Researcher: The target is a DUF5067 domain-containing protein from Streptococcus.

Target sequence: MIELGKKLVKEHPEDGKQGEITLYYTGSTYTLNQQEYVVFMLVNKTTTNIDHDAEFKLNWSYDGQSIYQNQLVEYSISENGKLPTQSATIFLLPLTSEQSSIVEKISDETKMSLSITDIMMK

Starting nanobody, numbered sequentially along the chain: QVQLVESGGGLVQPGGSLRLSCAASGFTFGHVFETWVRQAPGKGPEWIATIFRLGTTFYADSTKGRFTISRDNAKNTLYLQMTSLKPEDTALYYCARYTLSATSPEPLEYRGPGTQVTVSS

Structure prediction before any mutation:
Amino acid sequence: MIELGKKLVKEHPEDGKQGEITLYYTGSTYTLNQQEYVVFMLVNKTTTNIDHDAEFKLNWSYDGQSIYQNQLVEYSISENGKLPTQSATIFLLPLTSEQSSIVEKISDETKMSLSITDIMMK
Amino acid sequence: QVQLVESGGGLVQPGGSLRLSCAASGFTFGHVFETWVRQAPGKGPEWIATIFRLGTTFYADSTKGRFTISRDNAKNTLYLQMTSLKPEDTALYYCARYTLSATSPEPLEYRGPGTQVTVSS
């Protein structure tokens, strides 16, 4: 069970993002068994626990190059654990060689576009 | 194996400033983020700030606006700039580095022994 990110979440509404689920790129990739993964932080600032498997669509680009385009992604409770309100967890997603080559170029956060949409609890 | 060593603590008057350093030595595989944590006597640990490898920062509400986390990658050193210090900031401050190992995606924590900050008139 991953609890590393629980204390990263701001509880006050001043950020203007209270009630959101947000994905942050940590700047790191991870290789296990010859499979490379991007390392995200998934943050639950909503008032609802994520207690069931969920899915969403992911868009991620850097400097005009698409890494994920409307990519369907599953959040599995059995693999990732539940995600309580005001908490965060490390979230890994596999990269192809082509996607990895783009991710390796990322150095300027202002050239990055990362969003999730169409969140559905199952 | 990595070693983390904090420095820069000491006695300071209320309203004062200090800069803490956390020097890292050794090799770290799969570094993801670094944090500052403090622990006052008789209390549990309190998270203060986090910085991602990409440079994104997060702060606890209790210290937001007064403390700044930063990193100098060339020196492999993490910093915490503290200003407007209050007696309630008195604590042992330590840094931690979180990594993913070559064999497991479960995060590993490397932690320093800490540096004491005492804010008193």
């Amino acid at each position: 069970m991953i609890e590393l990110g629980k204390k990263l979440v701001k509880e006050h509404p001043e950020d203007g993002k209270q009630g959101e689920i947000t994905l942050y790129y940590t700047g790191s990739t991870y290789t296990l068994n010859q499979q490379e993964y991007v390392v995200f932080m998934l943050v639950n600032k909503t008032t609802t626990n994520i207690d069931h498997d969920a899915e969403f669509k992911l868009n991620w680009s850097y400097d005009g190059q698409s890494i994920y385009q409307n990519q369907l992604v599953e959040y599995s409770i059995s693999e990732n654990g539940k995600l309580p309100t005001q908490s965060a967890t490390i979230f890994l997603l596999p990269l192809t060689s082509e996607q990895s080559s783009i991710v390796e170029k990322i150095s300027d956060e202002t050239k990055m576009s990362l969003s999730i949409t169409d969140i559905m609890m199952k | 194996q990595v070693q983390l060593v904090e420095s820069g603590g000491g006695l300071v008057q209320p309203g004062g400033s200090l800069r803490l350093s956390c020097a890292a030595s050794g090799f770290t595989f799969g570094h993801v983020f670094e944090t500052w944590v403090r622990q006052a006597p008789g209390k549990g640990p309190e998270w203060i700030a986090t910085i991602f490898r990409l440079g994104t920062t997060f702060y606890a509400d209790s210290t937001k606006g007064r403390f700044t986390i930063s990193r100098d990658n060339a020196k492999n050193t993490l910093y915490l700039q503290m200003t407007s210090l209050k007696p309630e900031d008195t604590a042992l401050y330590y840094c931690a580095r979180y990594t993913l190992s070559a064999t497991s995606p479960e995060p590993l924590e490397y932690r320093g022994p800490g540096t004491q900050v005492t804010v008193s008139s």

Every structure and effect on binding here is computed rather than measured. What does P105F in CDR3 do?

Modeller: It ranks about level with the start, so proline stays. The binder's Pro105 rests against target Tyr30. Phenylalanine keeps that contact and also reaches the target's Leu32, Tyr37 and Leu92, but covering more surface brings no predicted gain.

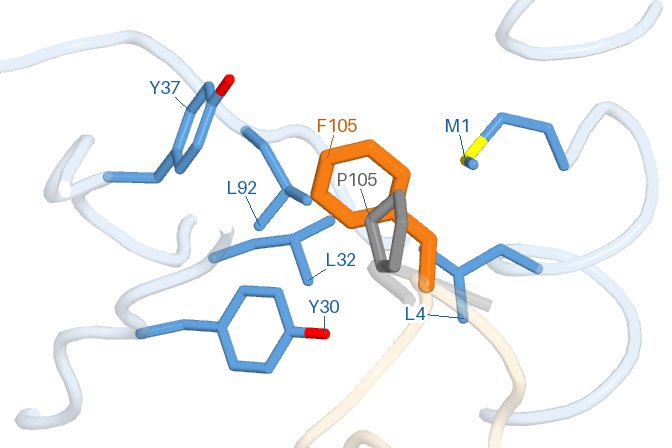
P105F near target Tyr30, Leu32, Tyr37 and Leu92, with the old side chain gray, the new one orange and target residues blue. Dashes in these pictures mark polar contacts in a single prediction; the text counts only contacts that most of the models share.

Researcher: What about L100K, in the same loop?

Modeller: That mutant scores far below the start. The binder's Leu100 lies against target Tyr30 and Val39, whereas lysine yields no reliable model of the complex. Burying a charge on this hydrophobic patch is probably costly.

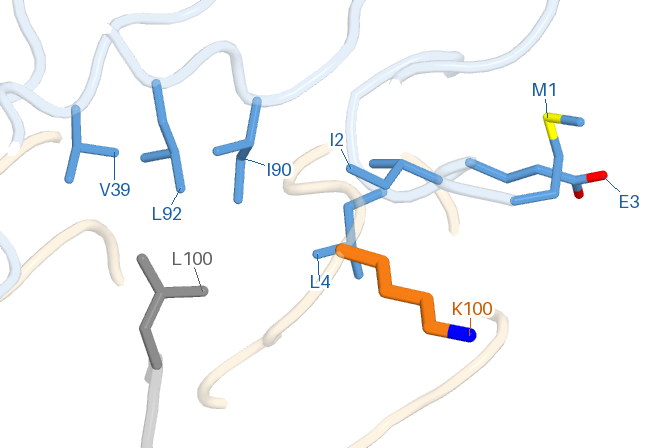
L100K laid onto the earlier design's pose, near target Val39, Ile90 and Leu92.

Researcher: And L54T in CDR2?

Modeller: It ranks lower. The binder's Leu54 fits against target Tyr25, Gly27 and Glu109 and makes a backbone-to-backbone hydrogen bond with Thr26. With threonine the binder's placement is uncertain; the shorter, more polar side chain may fill this site poorly.

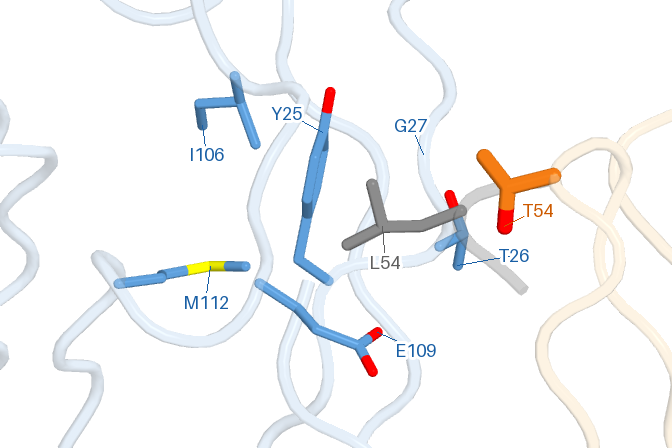
L54T beside target Tyr25, Thr26, Gly27 and Glu109.

Researcher: How does P105Y fare?

Modeller: It is predicted to weaken binding. Proline sits against target Tyr30, but the tyrosine mutant has no dependable pose. Since phenylalanine is tolerated, the added hydroxyl is a likelier cause than the ring.

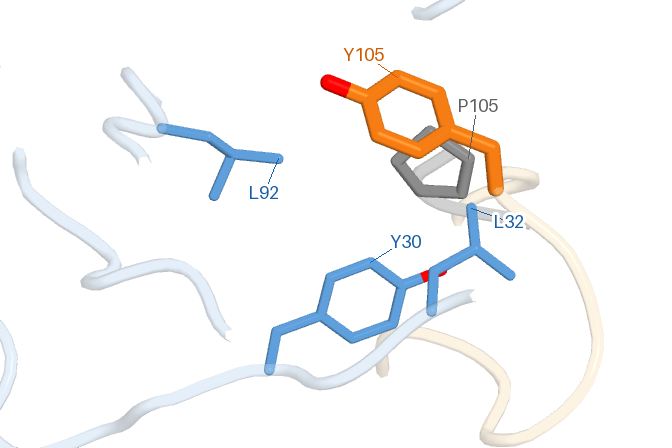
P105Y with target Tyr30, Leu32 and Leu92.

Researcher: What happens with P107L in CDR3?

Modeller: It ranks far higher and becomes the best design so far. The binder's Pro107 touches target Leu4 and Ile90, while leucine keeps only Ile90. The binder also shifts, bringing its Phe58 against target Leu8 and breaking the salt bridge from its Lys64 to target Asp15. Replacing a rigid proline may let the loop settle better, though the contacts alone don't explain so large a gain.

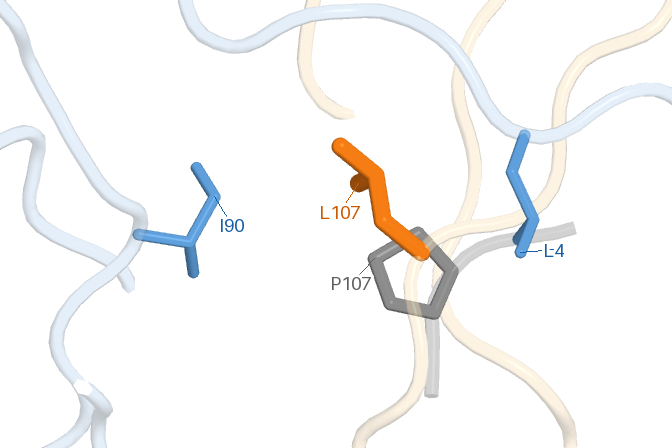
P107L beside target Leu4 and Ile90.

Researcher: With Leu107 in place, what does L100F do?

Modeller: It scores below the best design so far. Phenylalanine retains leucine's contacts with target Tyr30 and Val39 and adds Ile90 and Leu92. However, the binder's Leu107 loses target Ile90, its Phe58 loses Leu8, and its Leu54 loses the backbone bond to Thr26. The larger ring may crowd its neighbours out of position.

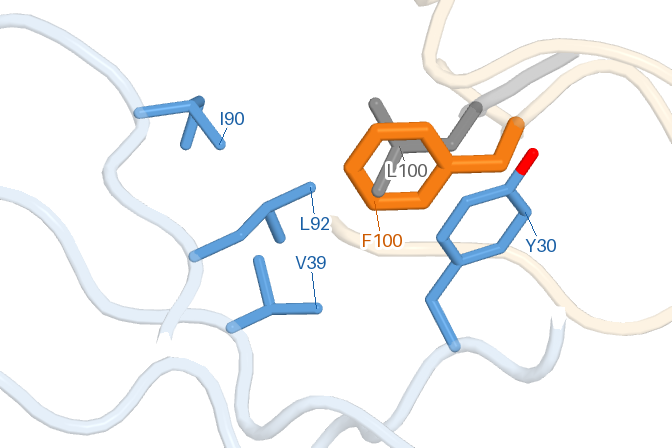
L100F among target Tyr30, Val39, Ile90 and Leu92.

Researcher: And F58H in CDR2?

Modeller: This substitution is predicted to weaken binding. The binder's Phe58 spans target Leu8, His12 and Tyr24, whereas histidine holds only Tyr24. The backbone bond from binder Leu54 to target Thr26 also goes. A smaller, more polar ring seems less suited to covering this surface.

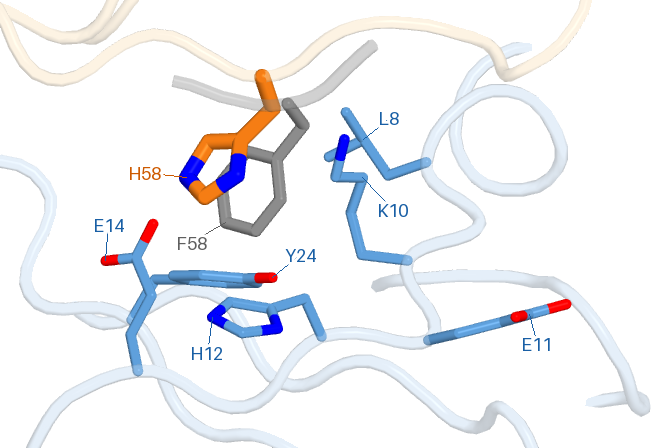
F58H near target Leu8, His12 and Tyr24.

Researcher: What about R53V, also in CDR2?

Modeller: It ranks higher and is carried forward. Both arginine and valine touch target Gly27 and bond backbone to backbone with Thr26. The binder moves, so its Trp47 meets target His12, its Phe58 meets Asp15 and its Glu106 meets Lys6, while its Trp47, Thr50 and Phe58 leave target Leu8. Valine favors an extended backbone, which might support the pairing with Thr26, but the unchanged local contacts leave the cause open.

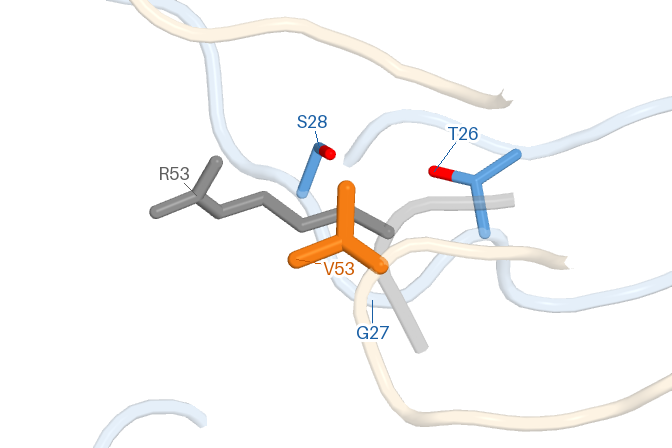
R53V alongside target Thr26, Gly27 and Ser28.

Researcher: What does the neighbouring substitution F52L do?

Modeller: It is predicted to strengthen binding, and joins Val53 and Leu107 in the best design so far. The binder's Phe52 contacts target Tyr24, Tyr25, Thr26 and Met41; leucine keeps just Thr26 and Met41. As the pose adjusts, binder Phe33 gains target Ile90, Thr56 gains Tyr24, and Phe58 trades Asp15 for Met41, while binder Trp47 leaves target Glu11 and His12. A smaller hydrophobic side chain may let its neighbours sit closer to the target's strands.

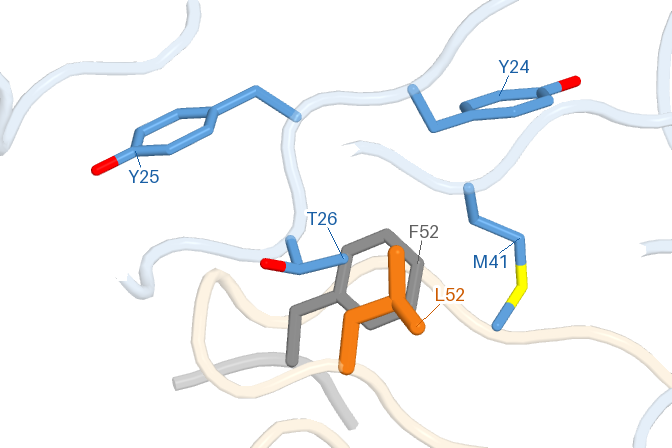
F52L with target Tyr24, Tyr25, Thr26 and Met41.

Researcher: How does V32R in CDR1 compare?

Modeller: It ranks far lower. The binder's Val32 nestles against target Thr26 and Val39, while arginine finds no lasting contact. Hydrogen bonds from binder His31 to target Ser28 and from binder Leu54 to target Thr26 disappear, and binder Pro105 comes away from Tyr30. A long, charged side chain probably cannot fit this compact site.

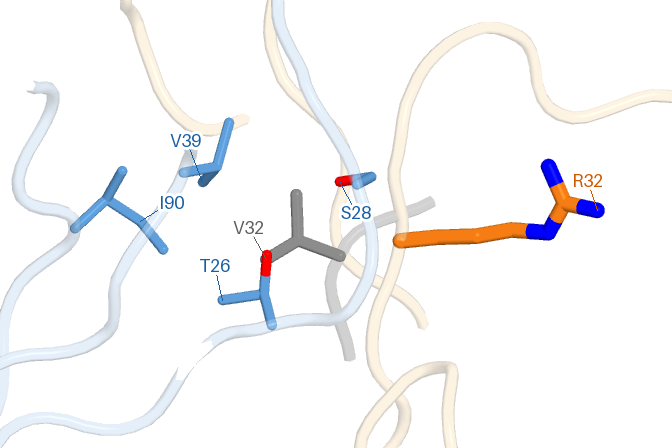
V32R near target Thr26, Ser28, Val39 and Ile90.

Researcher: And L54Q?

Modeller: The mutant scores below the best design so far. Glutamine preserves leucine's contacts with target Tyr25, Gly27 and Glu109 and the backbone bond to Thr26, and even adds a hydrogen bond to Glu109. That bond may not repay the cost of taking polar groups out of water. Together with threonine, this suggests a preference for a hydrophobic side chain.

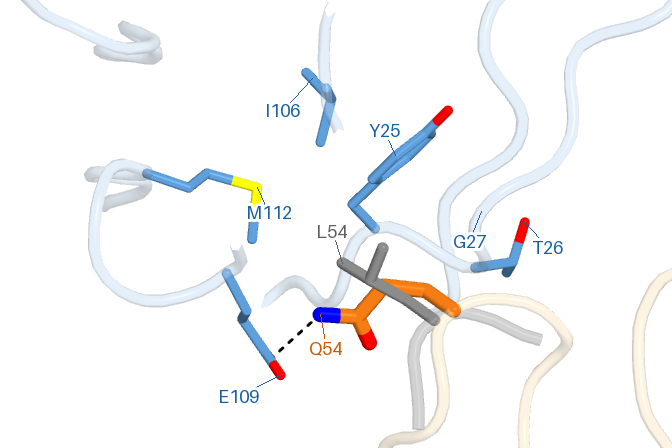
L54Q beside target Tyr25, Thr26, Gly27 and Glu109.

Researcher: What comes of Y59D in CDR2?

Modeller: The ranking is essentially unchanged, and tyrosine stays. The binder's Tyr59 only grazes target Glu11 and His12, and aspartate merely brushes Lys10, so there seems little to gain or lose.

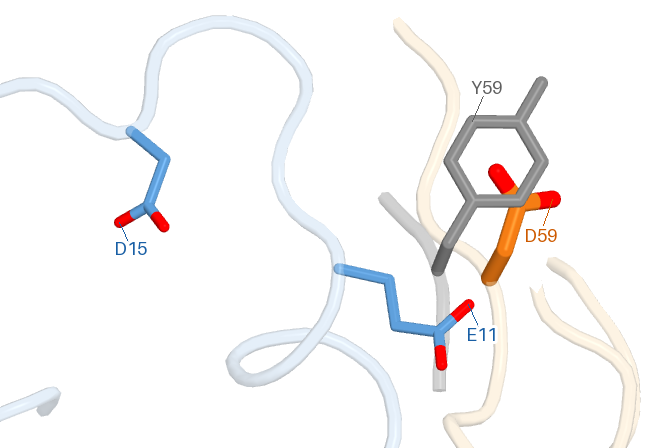
Y59D with target Glu11 and Asp15.

Researcher: What about P105V?

Modeller: It ranks lower. Valine contacts target Leu92 in place of Tyr30, while binder Thr50 picks up target Leu8 and binder Phe58 picks up Asp15. Proline and the tolerated phenylalanine both touch Tyr30, so leaving that ring may be what matters.

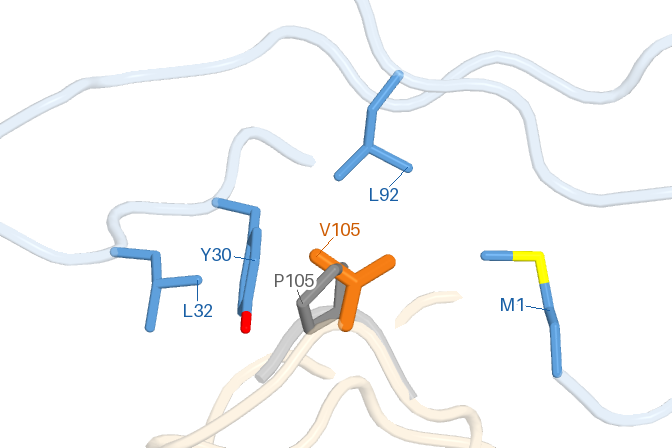
P105V near target Tyr30, Leu32 and Leu92.

Researcher: How does Y59N fare?

Modeller: It scores about the same and is not kept. Tyrosine's faint contacts with target Glu11 and His12 give way to no persistent contact, consistent with a position at the edge of the interface.

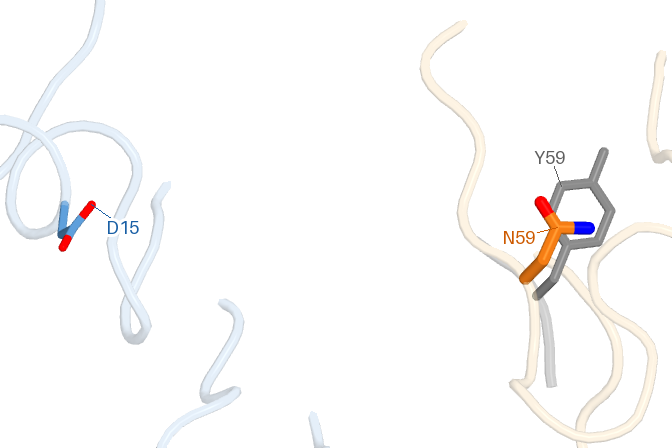
Y59N with target Asp15.

Researcher: And A102P in CDR3?

Modeller: Predicted binding holds steady, so alanine remains. Either residue only skims target Tyr30 and Leu32, and any stiffening of the loop by proline brings no evident benefit.

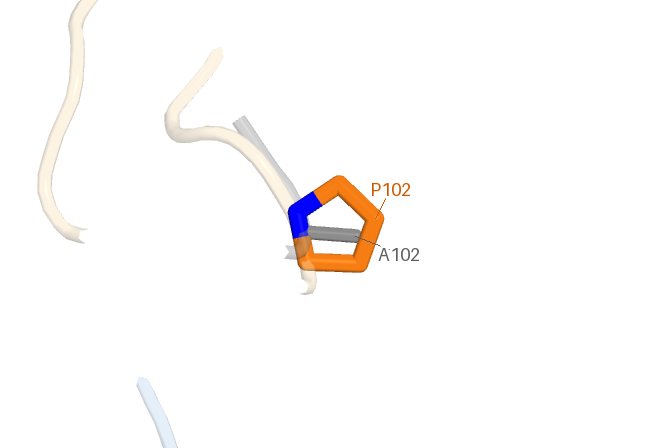
A102P, with no target residue close enough to be drawn.

Researcher: What does T56H in CDR2 do?

Modeller: It ranks alongside the best design so far, which keeps threonine. Both side chains lean on target Tyr24. Binder Leu54 gains target Ile106 and binder Lys64 gains target Pro13, without moving the ranking appreciably.

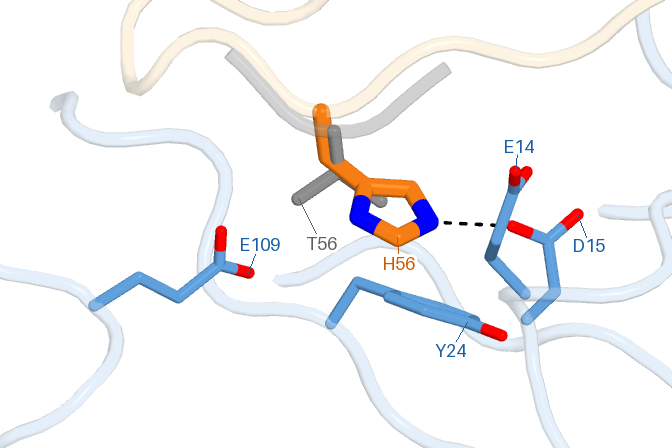
T56H near target Glu14, Asp15, Tyr24 and Glu109.

Researcher: What about E106Q in CDR3?

Modeller: It makes no real difference to the ranking, and glutamate stays. Neither side chain holds a stable contact with the target in this pose, which may be why removing the charge matters so little.

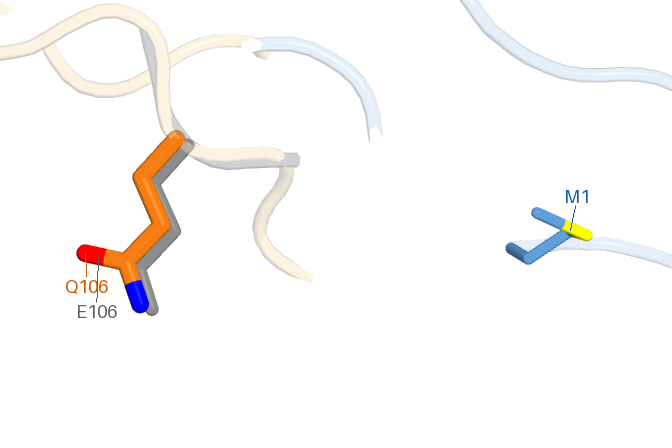
E106Q with target Met1.

Researcher: Which design is best overall?

Modeller: The one combining F52L, R53V and P107L. It ranks far higher than the start, and its interface is predicted with confidence.

Final sequence: QVQLVESGGGLVQPGGSLRLSCAASGFTFGHVFETWVRQAPGKGPEWIATILVLGTTFYADSTKGRFTISRDNAKNTLYLQMTSLKPEDTALYYCARYTLSATSPELLEYRGPGTQVTVSS

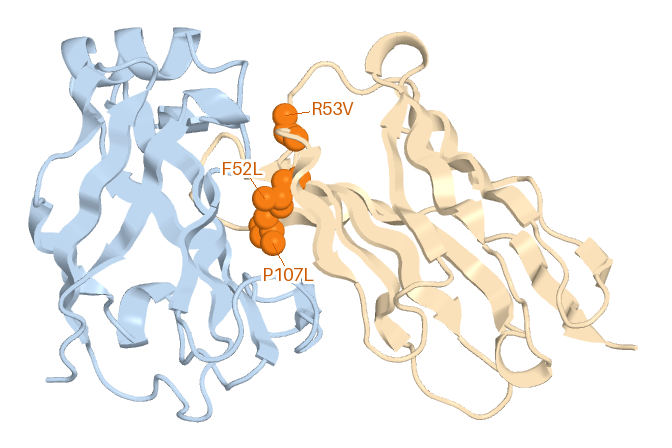
The whole final complex, with the target pale blue, the binder pale orange and side chains that differ from the start as orange spheres.

Researcher: What does this target want from a binder?

Modeller: The predictions favor hydrophobic side chains of the right size around a set of backbone hydrogen bonds. In the binder's CDR2, Val53 and Leu54 pair with the backbone of target Thr26. Valine is preferred to arginine at 53, and leucine to threonine or glutamine at 54. Leucine outranks phenylalanine at 52, against target Thr26 and Met41, while phenylalanine outranks histidine at 58, which ends up against target Tyr24, Met41 and Val43.

In CDR1, compact Val32 fits against target Thr26 and Val39. Binder His31 bonds to target Ser28 and binder Phe33 covers target Met41 and Ile90, though no substitution tests either.

In CDR3, the predictions favor leucine at 100, against target Tyr30 and Val39, and at 107, against target Ile90. Proline suffices at 105 to touch target Tyr30, which also takes backbone hydrogen bonds with the binder's Ser101 and Ser104.

The substitutions tried at binder positions 56, 59, 102 and 106 change little. What the predictions disfavor most is a long, positively charged side chain at 32 or 100, followed by polar replacements at 54 or 58, a bulky ring at 100, and tyrosine or valine at 105. Extra contacts alone are a poor guide, so judge each substitution by how the rest of the modelled interface settles around it.